Side-chain preferences of a minibinder against mannose-6-phosphate isomerase

The binder covered a patch of strands and loops on bacterial mannose-6-phosphate isomerase, where nonpolar side chains lay among acidic residues and accessible backbone groups. All structures and changes in binding described here came from computation, not experiment.

Target sequence: MNTPENVRPWGRYDVLEEMPTHQVKRITVSPGGRLSYQRHKRREEFWVIISGQARLTLDDVESDHGPGEVLIVPFEAKHRVACIGDETLVFIEVQRGDYFGEDDIERFSDDYGREGTTTPHGE

Starting binder sequence: MEYYRERMKNLLDELNELDKQGASAEEALKVYNEFEEVRAEALRLGEEGKEVIDRRAESYLRALAQLAKFVLRDILAAQ

Predicted structure:
Amino acid sequence: MNTPENVRPWGRYDVLEEMPTHQVKRITVSPGGRLSYQRHKRREEFWVIISGQARLTLDDVESDHGPGEVLIVPFEAKHRVACIGDETLVFIEVQRGDYFGEDDIERFSDDYGREGTTTPHGE
Amino acid sequence: MEYYRERMKNLLDELNELDKQGASAEEALKVYNEFEEVRAEALRLGEEGKEVIDRRAESYLRALAQLAKFVLRDILAAQ
């Protein structure tokens, strides 16, 4: 297996900053891809959509978002993002909190067979 | 506080369904206004000390408010 750690079936993540109080990532999602439906208790997330179209599911409510929109993922909310349309989805994800360990992440479903598992950076 | 979060979620679900159905601006605004009334009541009770609004609750209320605004704007743009 030679897949780089930051590459996933749905796309890739790039860690831009890692600090005790926050982490910043650029998330790239291929057309038709979507991340796992997950929840975490010790961080909230703020997403800035850079390009492409995103479908957010937050506690089972769906909404669609395009470039320039800022999204809030609160503590403990189930959430998932999907790339909709033909363009690659790119967004900047700021995670704010006091703990970013993988054991804070609970996965509810995953299109790629990773339910109940952990991965580096939770992606 | 959970009562208010659940009511806001249900109203947001309703707004989202109106979007899928291509509902009128009038229908959407009615639901949106109720959503905002529930949110305002929750915040007022928190200021009066009758509800506990901690950082997690504030985060959640902000997220729901933002989503409701986006769904309403999608509905209005489709008019």

The 79-residue minibinder laid helix 3 across target L56, L58, I72, P74 and F75, while helix 1 met target V61 and E62. Each trial modified the current lead, initially the starting design, and was compared with it.

Trial 1 made the mutations A63→T/F70→L. Binder A63 had rested on target I72 and P74, and binder F70 on target H65 and E69. Predicted binding was reduced. No reliable pose emerged, so crowding by the branched threonine remained only a possible cause.

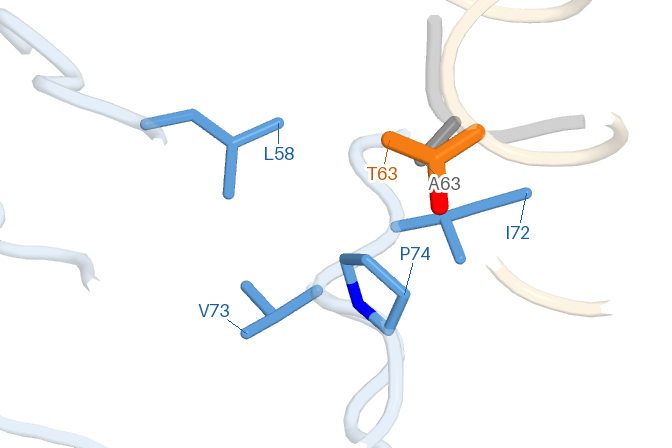
A63→T beside target L58, I72 and P74, with the old side chain gray, the new one orange and target residues blue. Dashes in these pictures mark polar contacts in a single prediction; the text counts only contacts that most of the models share.

Trial 2 tested G46→E/Q66→F. The glycine, in helix 2, had no lasting contact, whereas the glutamine hydrogen-bonded to the backbone of target V70 and I72. The variant underperformed in silico and could not be placed with confidence. Phenylalanine's side chain cannot make those bonds, which may have contributed.

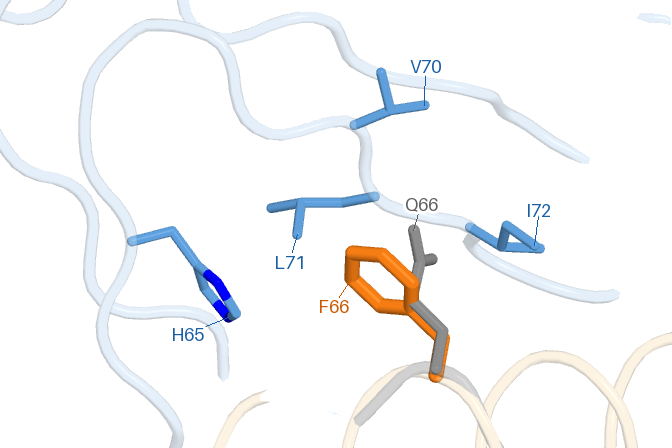
Q66→F laid onto the earlier pose, near target V70 and I72.

In trial 3, F70→N/D74→Q replaced the ring lying against target H65 and E69 and an aspartate that grazed target D64. Predicted binding was greatly improved, and the variant became the current lead. Binder N70 stayed against target H65 and took over from binder Q66 in bonding to the target V70 backbone. Binder Q74 hydrogen-bonded to target E69 and the D64 backbone. Neutral amides, which both donate and accept hydrogen bonds, probably suited these acidic strands, although neither mutation was tested alone.

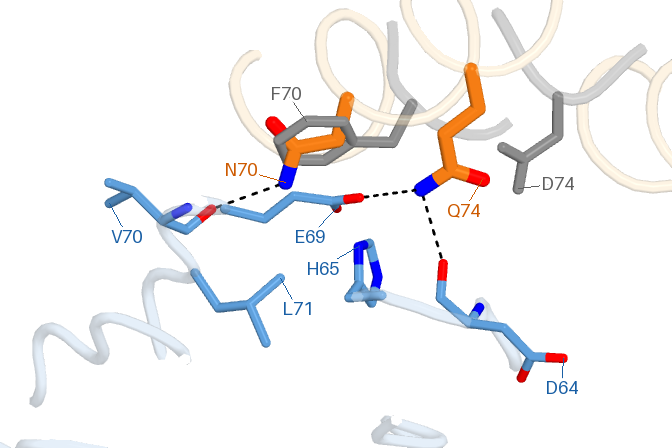
F70→N/D74→Q with target D64, H65, E69 and V70.

Trial 4 introduced R56→H/Q74→R. The arginine had touched target F75 and formed a salt bridge with E76, and the glutamine had bonded to target D64 and E69. The variant scored far below the current lead. The binder lay differently, with its H56 on target I50 and its R74 paired with target E44 but near the like-charged R96. Polar anchors at both ends of the helix 3 contact had apparently been lost.

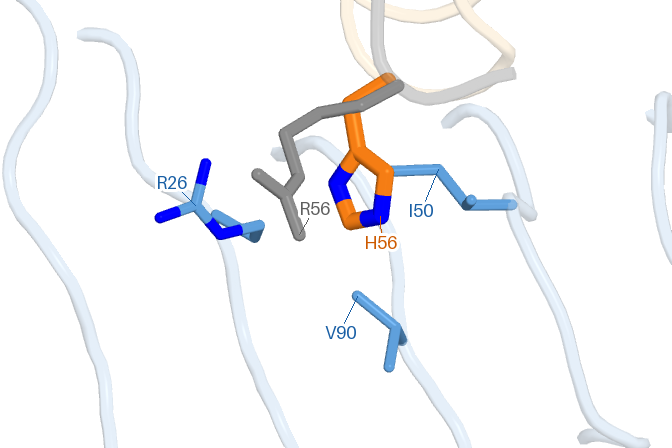
R56→H near target R26 and I50, with the old binder laid onto the new pose.

Trial 5 altered helix 1 with N16→I/D19→K. The asparagine had touched target S63 and bonded to the E62 backbone, while the aspartate had no regular partner. This design outperformed the current lead in silico and replaced it. Binder I16 lay against target S63, and binder K19 just reached target D64. These sparse contacts did not explain the gain, though added positive charge may have suited the acidic surface.

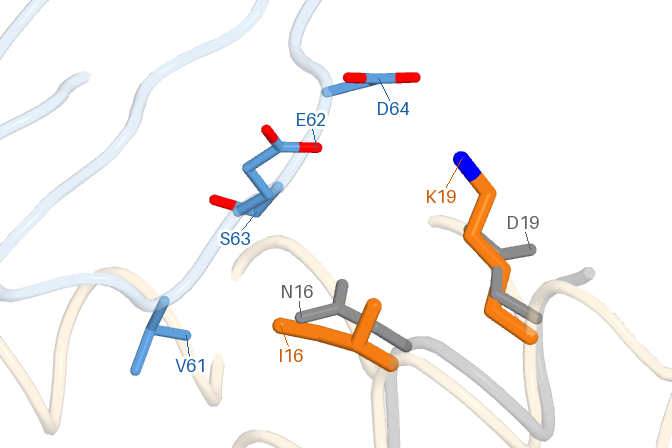
N16→I/D19→K beside target E62, S63 and D64.

Trial 6 combined Y60→R/A63→Y. The original tyrosine had hydrogen-bonded to target D59 and touched P74, and the alanine had sat on target I72 and P74. Predicted binding was sharply reduced. Binder R60 formed a salt bridge with target D59 and binder Y63 additionally reached target L58, but binder K9 and L12 lost hold of target V61. Bulk at position 63 may have levered helix 1 away.

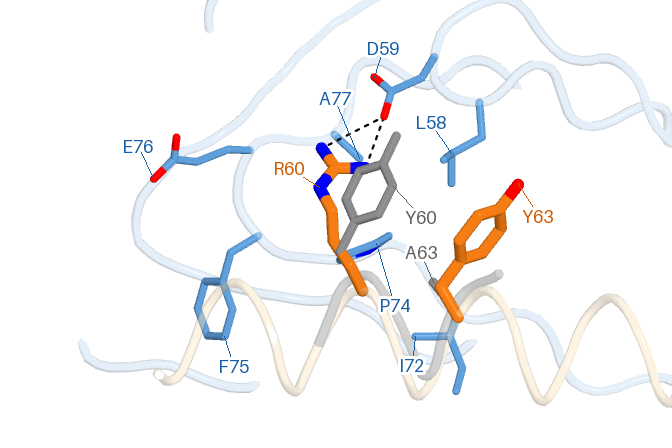
Y60→R/A63→Y among target L58, D59, I72 and P74.

Trial 7, R56→E/Q66→E, changed an arginine engaging target K41, F75 and E76 and a glutamine resting on target V70 and I72. It scored far below the current lead. In an altered pose, binder E56 paired with target R26 and touched I50, while binder E66 retained target V70. Repulsion from target E76 plausibly encouraged the move.

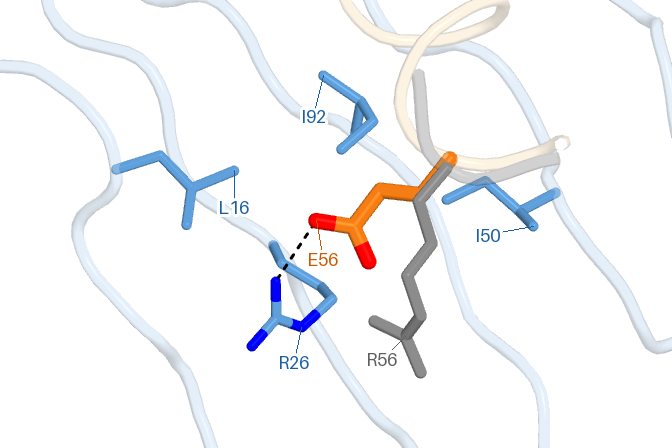
R56→E near target R26 and I50, with the old binder laid onto the new pose.

Trial 8 made Y60→L/N70→E. The tyrosine had hydrogen-bonded to target D59, and the asparagine to target H65 and the V70 backbone. Predicted binding was greatly reduced, and the pose was uncertain. Neither new side chain normally donates hydrogen bonds, and the glutamate may also have been repelled by target E69.

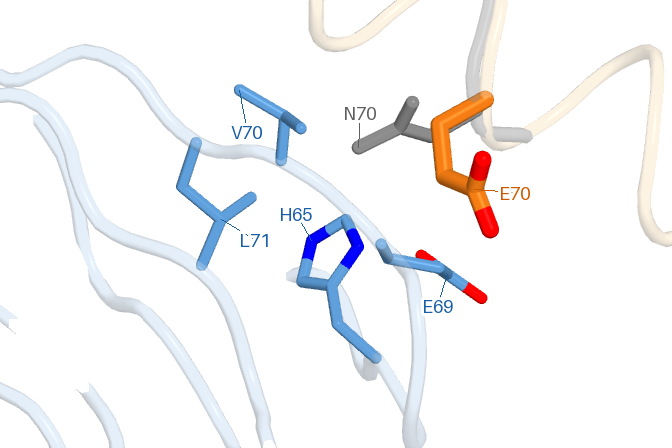
N70→E laid onto the earlier pose, near target H65, E69 and V70.

In trial 9, K9→E/L67→I replaced a lysine contacting target V61 and the D59 backbone, and a leucine seated on target L56 and L58. The variant underperformed heavily in silico, yielding no dependable pose. Either an acid beside the acidic loop or a poorly fitting branched side chain could have been responsible.

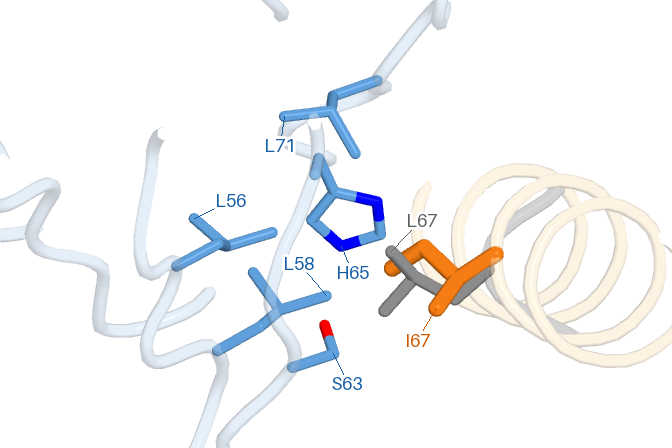
L67→I laid onto the earlier pose, beside target L56 and L58.

Trial 10 paired R56→E/Q74→R. The arginine had bridged to target E76, and the glutamine had bonded to target D64 and E69. Predicted binding was strongly reduced. The binder shifted, pairing its E56 with target R26 and its R74 with target E44, close to R96. These new salt bridges seemed poor substitutes for the original arrangement.

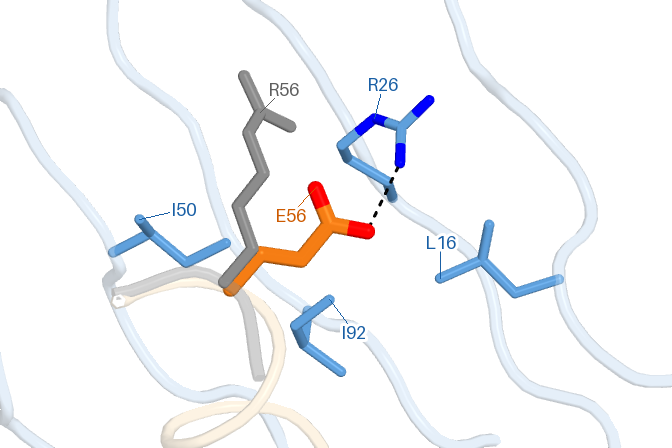
R56→E beside target R26, I50 and I92, with the old binder laid onto the new pose.

Trial 11 tested L12→Y/A63→M, enlarging a leucine on target V61 and the alanine on target I72 and P74. It scored far below the current lead. Binder M63 also reached target L58, but binder Y12 had no stable partner, and binder K9 and D13 left target V61. The resemblance to trial 6 suggested that a large residue at 63 displaced helix 1, though the tyrosine may have contributed.

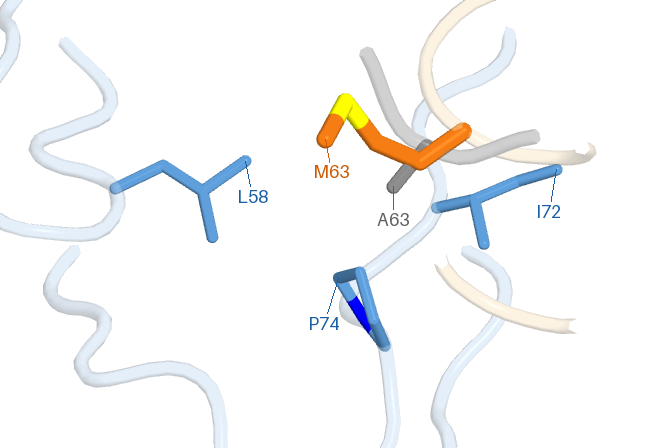
A63→M against target L58, I72 and P74.

Trial 12 introduced R55→L/S59→V. The arginine had only brushed target F75, while the serine hydrogen-bonded to target E44 and touched P74 and F75. Predicted binding was reduced. Binder L55 made no persistent contact, and binder V59 kept the serine's neighbours without its hydrogen bond, suggesting that a hydroxyl better suited this partly polar spot.

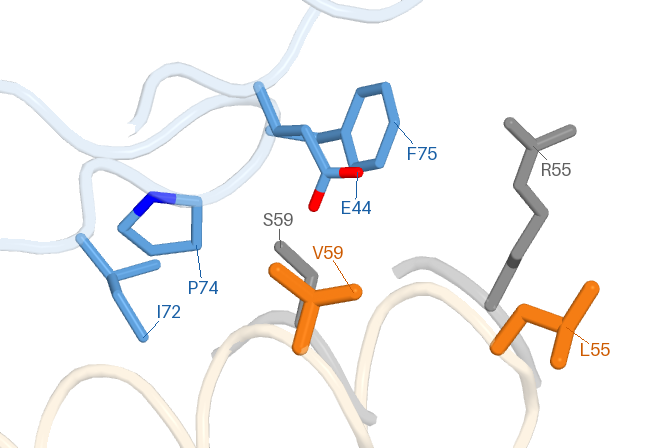
R55→L/S59→V near target E44, P74 and F75.

In trial 13, R56→Y/L67→I changed the arginine paired with target E76 and the leucine on target L56 and L58. The variant underperformed by a wide margin in silico, with no trustworthy pose. Loss of the salt bridge was one plausible cause, and the isoleucine shared with trial 9 was another.

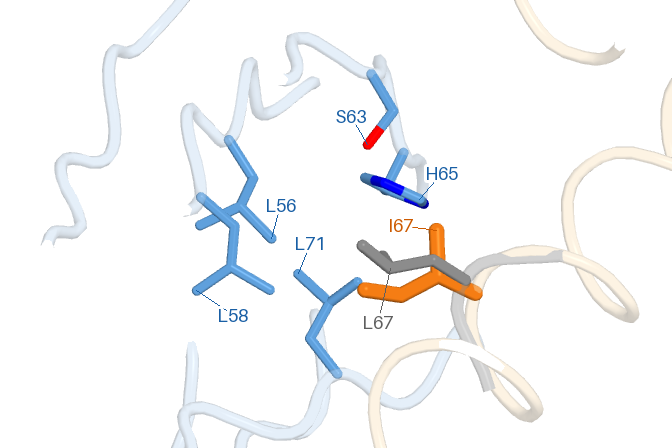
L67→I laid onto the earlier pose, near target L56, L58 and L71.

Trial 14 made R7→K/L72→Y, at positions lacking consistent target contact. Predicted binding was essentially unchanged, and the current lead was retained. Although binder K9 slipped off target V61, neither new residue engaged the target, which probably accounted for the neutral result.

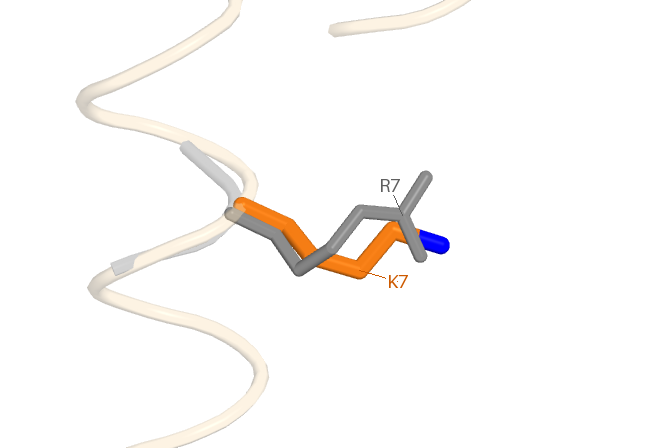
R7→K, with no target residue near enough to be drawn.

Trial 15 tested K9→L/I16→K. The lysine had contacted target D59 and V61, and the isoleucine target S63. The variant scored below the current lead. Binder K16 bonded to the target E62 backbone, but binder L9 only skimmed target V61, from which binder L12 and D13 withdrew. The new bond apparently did not offset looser packing of helix 1.

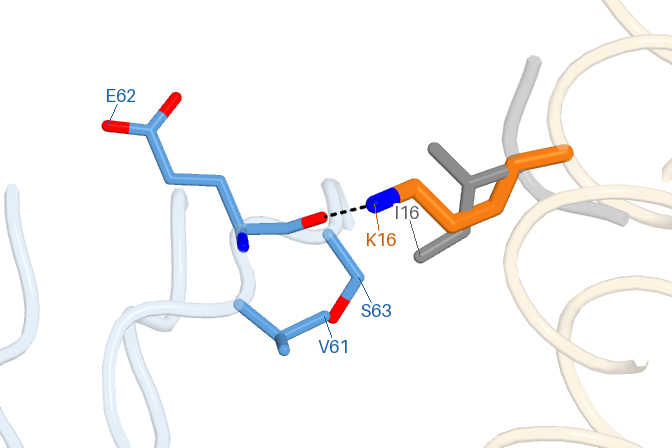
I16→K alongside target V61, E62 and S63.

Trial 16, K9→Q/L12→D, replaced residues that both leaned on target V61, the lysine also bonding to the target D59 backbone. Predicted binding was greatly reduced, and the binder could not be reliably positioned. Trading nonpolar contact and positive charge for an acid probably suited this acidic region poorly.

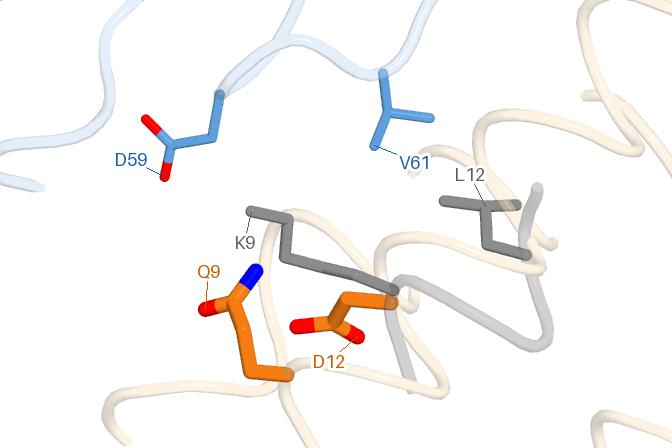
K9→Q/L12→D laid onto the earlier pose, near target D59 and V61.

Trial 17 combined R5→L/D13→K. The arginine had no sustained contact, and the aspartate lay against target V61. Predicted binding was improved, and both mutations were kept. Binder L5 remained unengaged, whereas binder K13 retained target V61 and formed a salt bridge with D60. Nearby, binder E6 approached the like-charged target D60, and binder K9 lost its backbone bond to target D59. Charge reversal at 13 was the likelier source of the gain, but was not isolated.

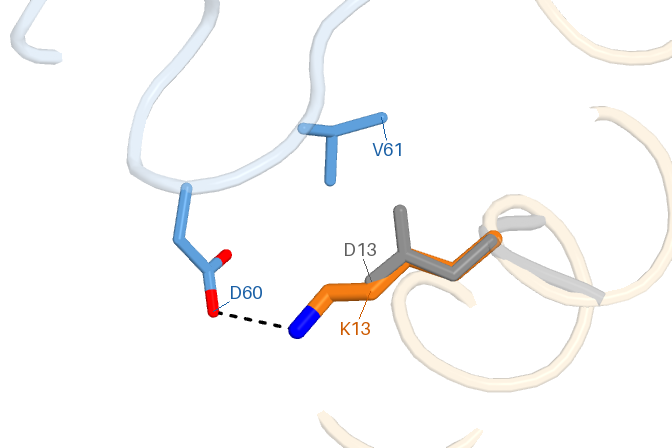
D13→K beside target D60 and V61.

The best design overall carried R5→L/D13→K/N16→I/D19→K/F70→N/D74→Q. It far outperformed the starting design in silico, and its interface was predicted with confidence.

Final binder sequence: MEYYLERMKNLLKELIELKKQGASAEEALKVYNEFEEVRAEALRLGEEGKEVIDRRAESYLRALAQLAKNVLRQILAAQ

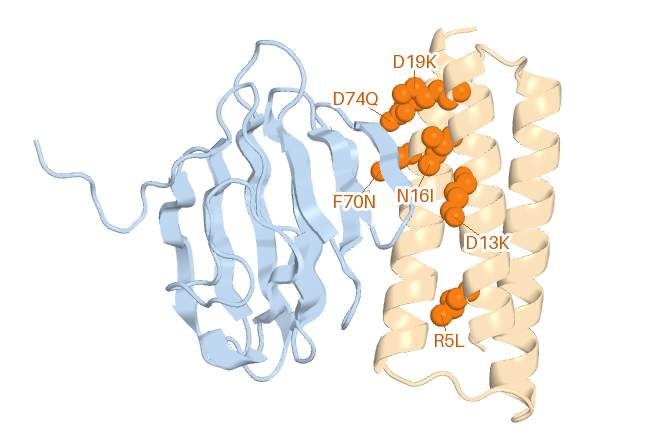
The final complex, with the target pale blue, the binder pale orange and side chains differing from the start as orange spheres.

Because mutations came in pairs, preferences at single positions remained inferences. On helix 3, the predictions favored a close-fitting centre: a small alanine at 63 over target I72 and P74, leucine at 67 on target L56, and serine at 59 beside target F75. Around it they favored neutral amides at 66, 70 and 74 along the target's strands, tyrosine at 60 bonding to target D59, and arginine at 56 paired with target E76. On helix 1, they favored leucine at 12 on target V61 and isoleucine at 16 on target S63, with lysines at 9, 13 and perhaps 19 facing the target's acids. The changes to avoid, by the same predictions, were bulk at 63, branching near the backbone at 59 or 67, loss of arginine at 56, arginine at 74, and new acidic side chains on the binding face.